Mutating a minibinder against a Burkholderia acyl carrier protein

The binder covered a patch of beta strands and loops on its target, an acyl carrier protein from Burkholderia. This surface mixed small hydrophobic side chains with acidic and basic ones, and the 75-residue helical binder met it mainly with its second and third helices. All structures and outcomes here come from a prediction model, not from measurement, and real binding could differ.

Target sequence: MADSSSTRLDALDIDAVVRRLQQHSGDIVFEQRVSIPEADVLCCRYKGERFNVKFDLDYGVFVDRVGELSDEDIAEIVGWLTAV

Starting binder: SEELEEEVIELLKRIIELLEKIDDDNIKYQITERVRRFIRKVFNSGTDPTETLRKIIDFLKRIIEVLEELIKQNN

Each round mutated the parent sequence, meaning the best binder so far, and was judged against it. Mutations always refer to the binder.

Round 1 combined R34->K and I63->V. In helix 2, R34 lay against the target's I36, hydrogen-bonded to its P37 backbone and formed salt bridges with its E38 and D56. In helix 3, I63 rested on the target's P37. The pair was predicted to be very damaging, and the model could not place the binder reliably. Both changes were conservative, and the contacts offered no clear explanation.

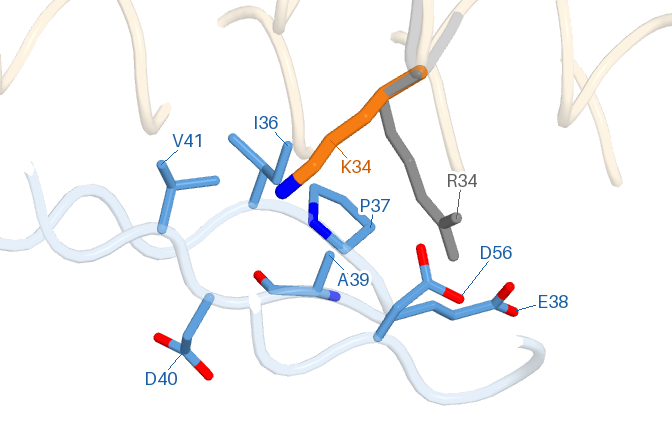
R34->K overlaid on the parent's pose near the target's I36, E38 and D56, with the old side chain gray, the new one orange and target residues blue. Throughout, dashed lines are the polar contacts of just the one model drawn; a bond that most other predictions lack is treated as absent in the text.

Round 2 tried D24->E, in a loop residue that paired with the target's R50, and R34->E, beside the target's E38 and D56. This variant was far less likely to bind, by the model, and had no dependable pose. Putting an acid next to two target acids may have turned attraction into repulsion.

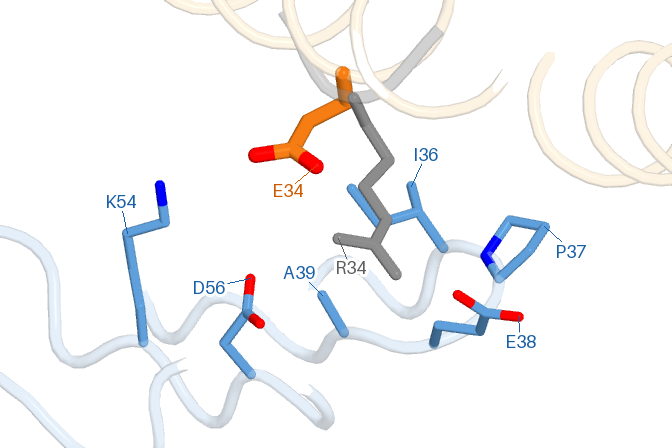
R34->E overlaid on the parent's pose, near the target's E38 and D56.

In round 3, F38->E changed a helix 2 residue that grazed the target's E38, and R62->E a helix 3 residue lying on its P37. Binding was predicted to be severely impaired, with no convincing complex. Both mutations brought negative charge toward an acidic loop, a plausible cause.

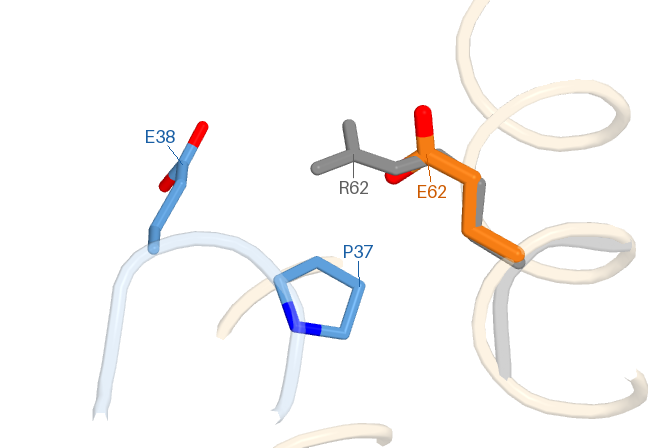
R62->E overlaid on the parent's pose, beside the target's P37 and E38.

Round 4 made N26->D, R34->V and R62->Q. N26, early in helix 2, hydrogen-bonded to the target's N52 and touched its V66, while R34 and R62 met the loop around its P37. The set was predicted to be tolerated, with no gain, so the parent stayed. The binder's V34 touched only the target's I36, and Q62 still met P37. The new D26 took over the salt bridge to the target's R50 from D24. Losing the salt bridges at position 34 cost surprisingly little, perhaps because the other mutations compensated.

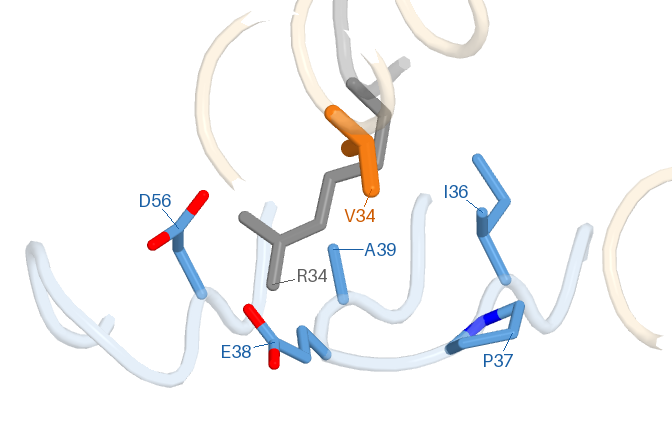
R34->V among the target's I36, E38 and D56.

Round 5 brought K41->E, I63->M and V66->F. K41, in helix 2, paired with the target's E38 and D58, while I63 and V66, in helix 3, covered its P37 and I36. The prediction was a steep loss of binding, and no trustworthy pose emerged. Charge reversal or crowding by the phenylalanine could each have been responsible.

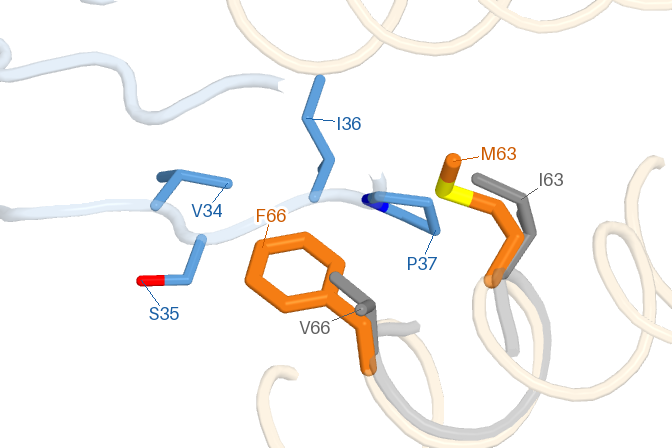
V66->F and I63->M overlaid on the parent's pose, along the target's V34 to P37.

Round 6 applied F38->L and K41->R, both facing the target's E38, and L70->M, where helix 3 sat on the target's V34. By the model, the variant was much less likely to bind, and its placement was uncertain. Charge and hydrophobic character were preserved, so the cause remained unclear.

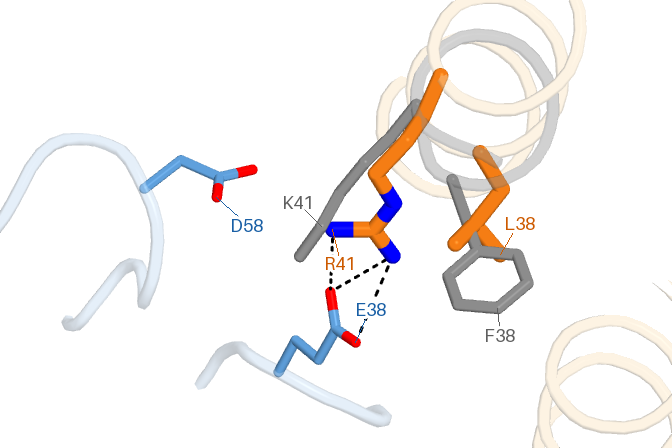
K41->R and F38->L near the target's E38 and D58.

Round 7 joined I31->L, in a helix 2 residue that brushed the target's I36, with I63->Y and L70->Y, over its P37 and V34. These were predicted to be highly damaging, leaving no reliable complex. Two tyrosines may have been too bulky for helix 3 to lie close to the target.

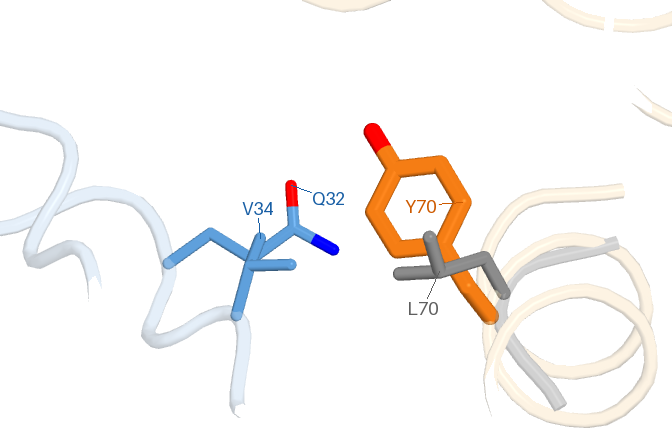
L70->Y overlaid on the parent's pose, near the target's Q32 and V34.

Round 8 changed the same contacts with the target's P37 and V34, through I63->D and L70->I. The mutations were predicted to impair binding greatly, and the model found no firm pose. Burying an aspartate against proline would probably be costly, although the isoleucine may also have contributed.

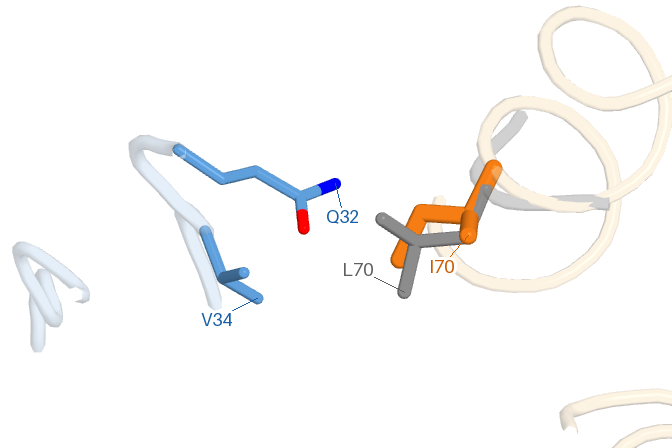
L70->I overlaid on the parent's pose, near the target's Q32 and V34.

Round 9 combined R34->K, V66->T and Q73->R. R34 bridged the target's E38 and D56, V66 covered its I36, and Q73, late in helix 3, skimmed its Q32. The trio was predicted to be advantageous and became the parent sequence. K34 now paired with the target's D56 and D58, T66 stayed on its I36, and R73 made only glancing contacts. The binder's I31 and F38 also settled against the target's I36 and E38, respectively, so a closer fit may have helped. R34->K had also appeared in round 1, showing how much accompanying mutations mattered.

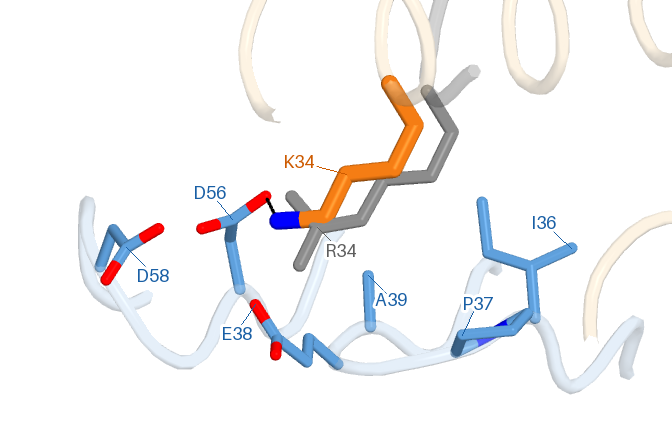
R34->K with the target's I36, E38, D56 and D58.

Round 10 tested D24->N, Q30->M and F59->Y. D24 paired with the target's R50. Q30, in helix 2, lay on the target's V41 and hydrogen-bonded to its K54, and F59, in helix 3, touched its P37. The model made binding far less likely and gave no credible pose. Removal of the salt bridge was one possible cause, but the three effects could not be separated.

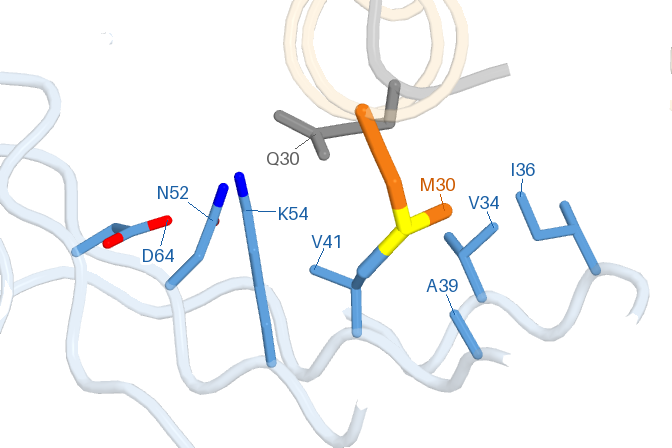
Q30->M near the target's V41, K54 and D64.

Round 11 paired N26->D, beside the target's N52 and V66, with Q30->F, over its V41 and K54. They were predicted to improve binding, and both were carried forward. F30 spread across the target's A39, V41, K54 and D56. D26 kept the hydrogen bond to the target's N52 and gained a salt bridge with its K54, despite lying near the like-charged D64. Broader packing and the new charge pair probably outweighed that repulsion, though neither mutation was tested alone.

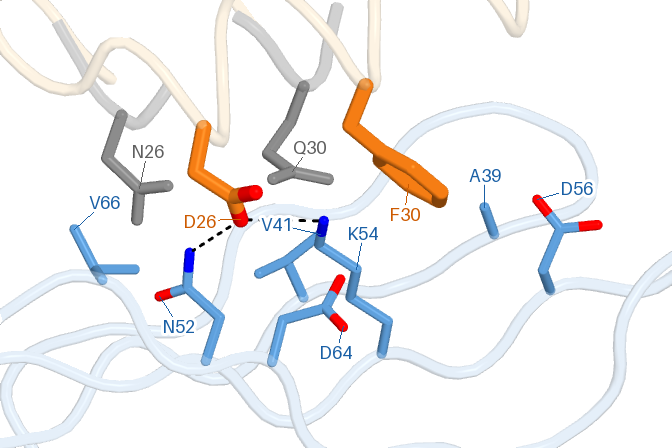
Q30->F and N26->D with the target's A39, V41, N52, K54 and D64.

Round 12 made R37->G and K41->V in helix 2. R37 paired with the target's D56 and D58 and leaned on its Y59, while K41 paired with its E38 and D58. The change was predicted to be damaging. Neither replacement kept a steady contact, so the lost salt bridges were a likely cause, and glycine may also have loosened the helix.

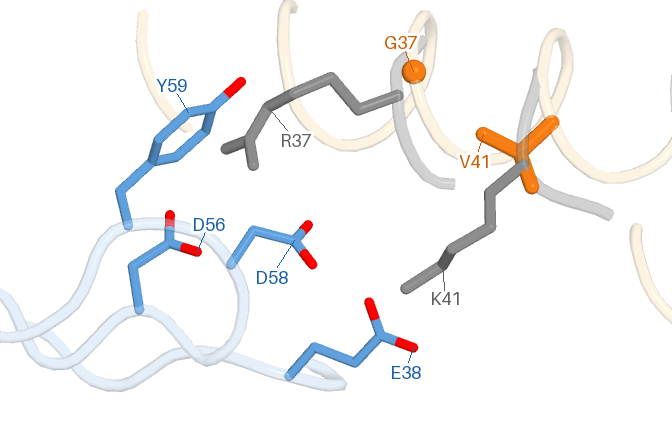
R37->G and K41->V opposite the target's E38, D56, D58 and Y59.

In round 13, F30->M replaced the ring lying across the target's A39 and V41, and F59->K the ring on its P37. Predicted binding fell sharply, with no secure pose. Flexible chains may have covered these nonpolar spots less well than flat rings.

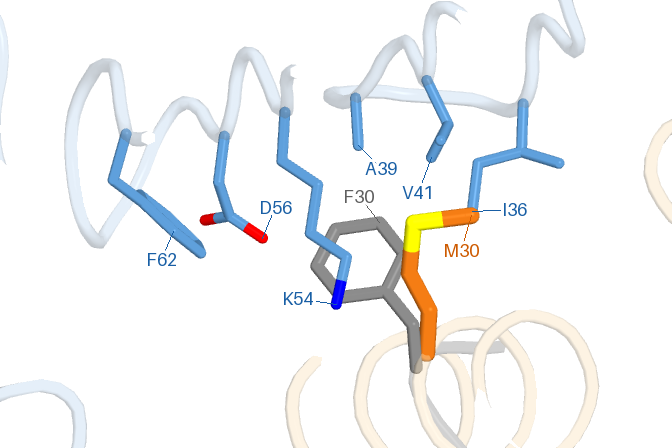
F30->M overlaid on the parent's pose, near the target's A39, V41 and K54.

Round 14 introduced K34->V, K41->R and N74->Q. K34 reached the target's E38, D56 and D58, K41 its E38 and D58, and N74, at the end of helix 3, just grazed its Q32. The set was predicted to impair binding badly. The binder's V34 touched the target's I36 and A39, R41 paired only with its E38, and Q74 held no contact. The lost salt bridges may have mattered more here than alongside the other mutations of round 4.

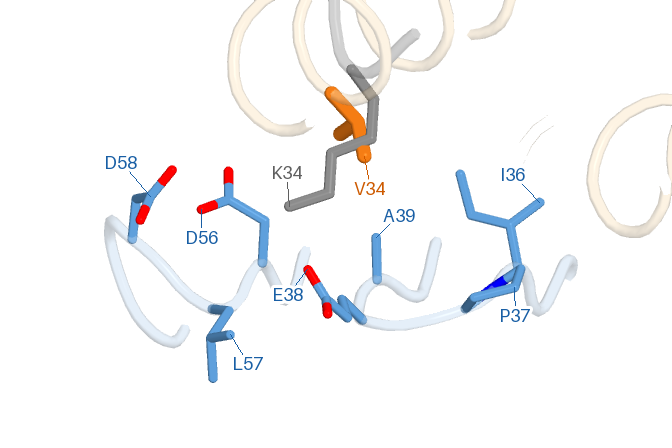
K34->V among the target's I36, A39, E38, D56 and D58.

Round 15 tried E33->D, at a helix 2 position without steady contacts, and F38->Y, against the target's E38. This variant was more likely to bind, by the model, and became the parent. D33 and the binder's R37 both gained hydrogen bonds to the target's Y59, while Y38 remained on its E38. Securing the target's tyrosine may have more than offset the loss of K41's salt bridge with its D58.

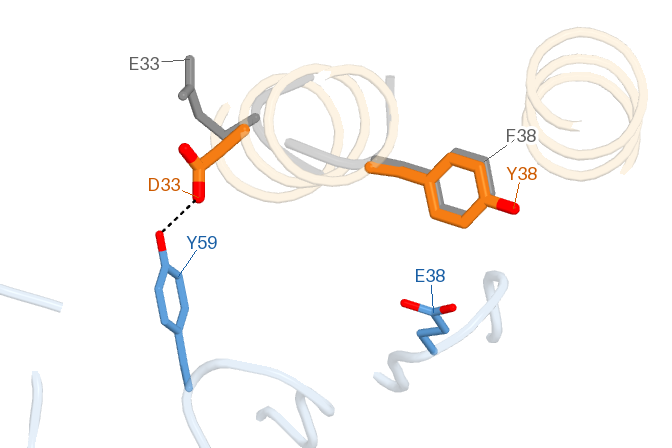
F38->Y and E33->D with the target's E38 and Y59.

Round 16 combined I31->T, at the fringe of the target's I36, with D33->S and R37->A. D33 and R37 both held the target's Y59, and R37 also paired with its D56 and D58. The mutations were predicted to be severely damaging, and the binder could not be placed with confidence. Dismantling that polar network was a plausible reason.

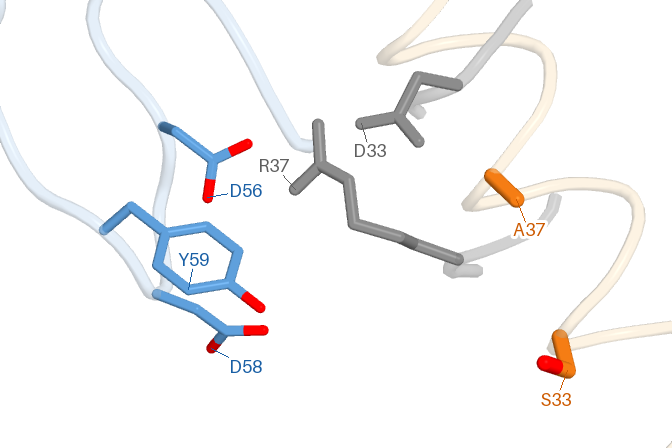
R37->A and D33->S opposite the target's D56, D58 and Y59.

Round 17 made I63->V, in a residue now resting on the target's I36, and N74->Q, near its Q32. Both together were predicted to be tolerated, without displacing the parent. V63 still reached the target's I36, and Q74 made no lasting contact. Valine apparently sufficed here, unlike in the combination of round 1.

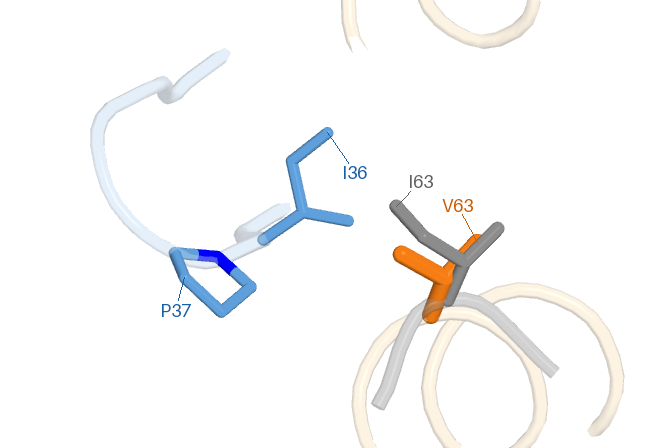
I63->V beside the target's I36 and P37.

Round 18 changed two residues with no steady target contact, through L12->Y in helix 1 and D23->E in the following loop. Predicted binding was essentially unchanged, and the parent was retained. Neither new side chain engaged the target, which probably explained the indifference.

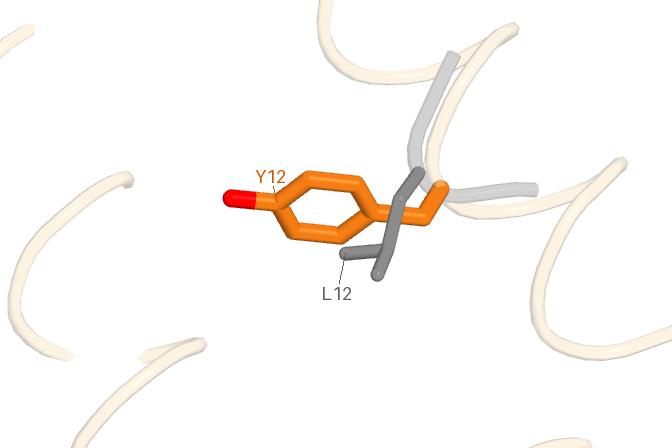
L12->Y, with no target residue close enough to be drawn.

Round 19 paired K13->N, in helix 1 away from the interface, with K34->V, which replaced the partner of the target's E38, D56 and D58. By the model, binding became much less likely. The binder's V34 touched only the target's I36 and A39, and both hydrogen bonds to its Y59 disappeared. As N13 made no contact, losing K34 was the likelier cause, echoing round 14 and suggesting that these later parents relied on it.

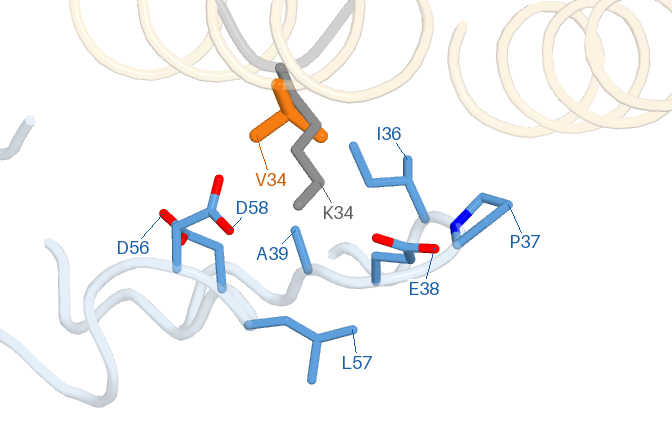
K34->V near the target's I36, A39, E38, D56 and D58.

The best design was the one from round 15, carrying N26->D, Q30->F, E33->D, R34->K, F38->Y, V66->T and Q73->R. Its interface was modelled with confidence, and it was predicted to be far more likely to bind than the starting binder.

Final binder: SEELEEEVIELLKRIIELLEKIDDDDIKYFITDKVRRYIRKVFNSGTDPTETLRKIIDFLKRIIETLEELIKRNN

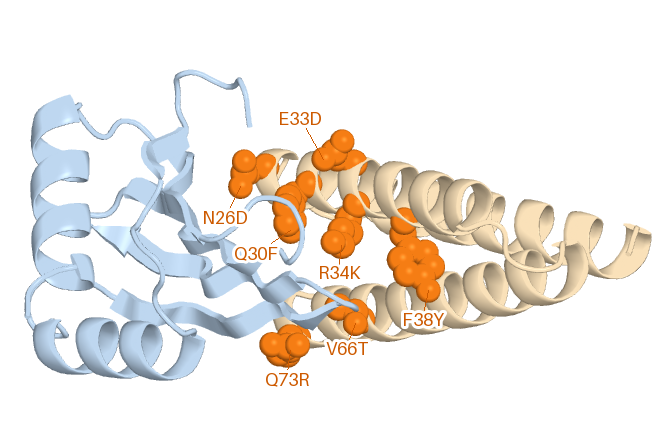
The final complex, with the target pale blue, the binder pale orange and side chains that differ from the start as orange spheres.

Because mutations came in groups, the preferences of single positions remained inferences. On helix 2, the predictions favored positive side chains at 34, 37 and 41, facing the target's acidic E38, D56 and D58, with D33 and R37 holding its Y59. They favored aromatic rings at 30, over the target's A39 and V41, and at 38, against its E38. Aspartates at 24 and 26 complemented the target's R50 and K54.

On helix 3, the predictions favored F59 on the target's P37, compact side chains at 63 and 66 on its I36, and leucine at 70 on its V34, with R73 hydrogen-bonding to its Q32 at the edge. They disfavored extra acids facing the target's E38, bulky rings or buried charge at 63, 66 and 70, and removing the positive charges of helix 2 from the later designs. Even conservative mutations fared differently in different combinations, so each needed judging in the sequence that carried it.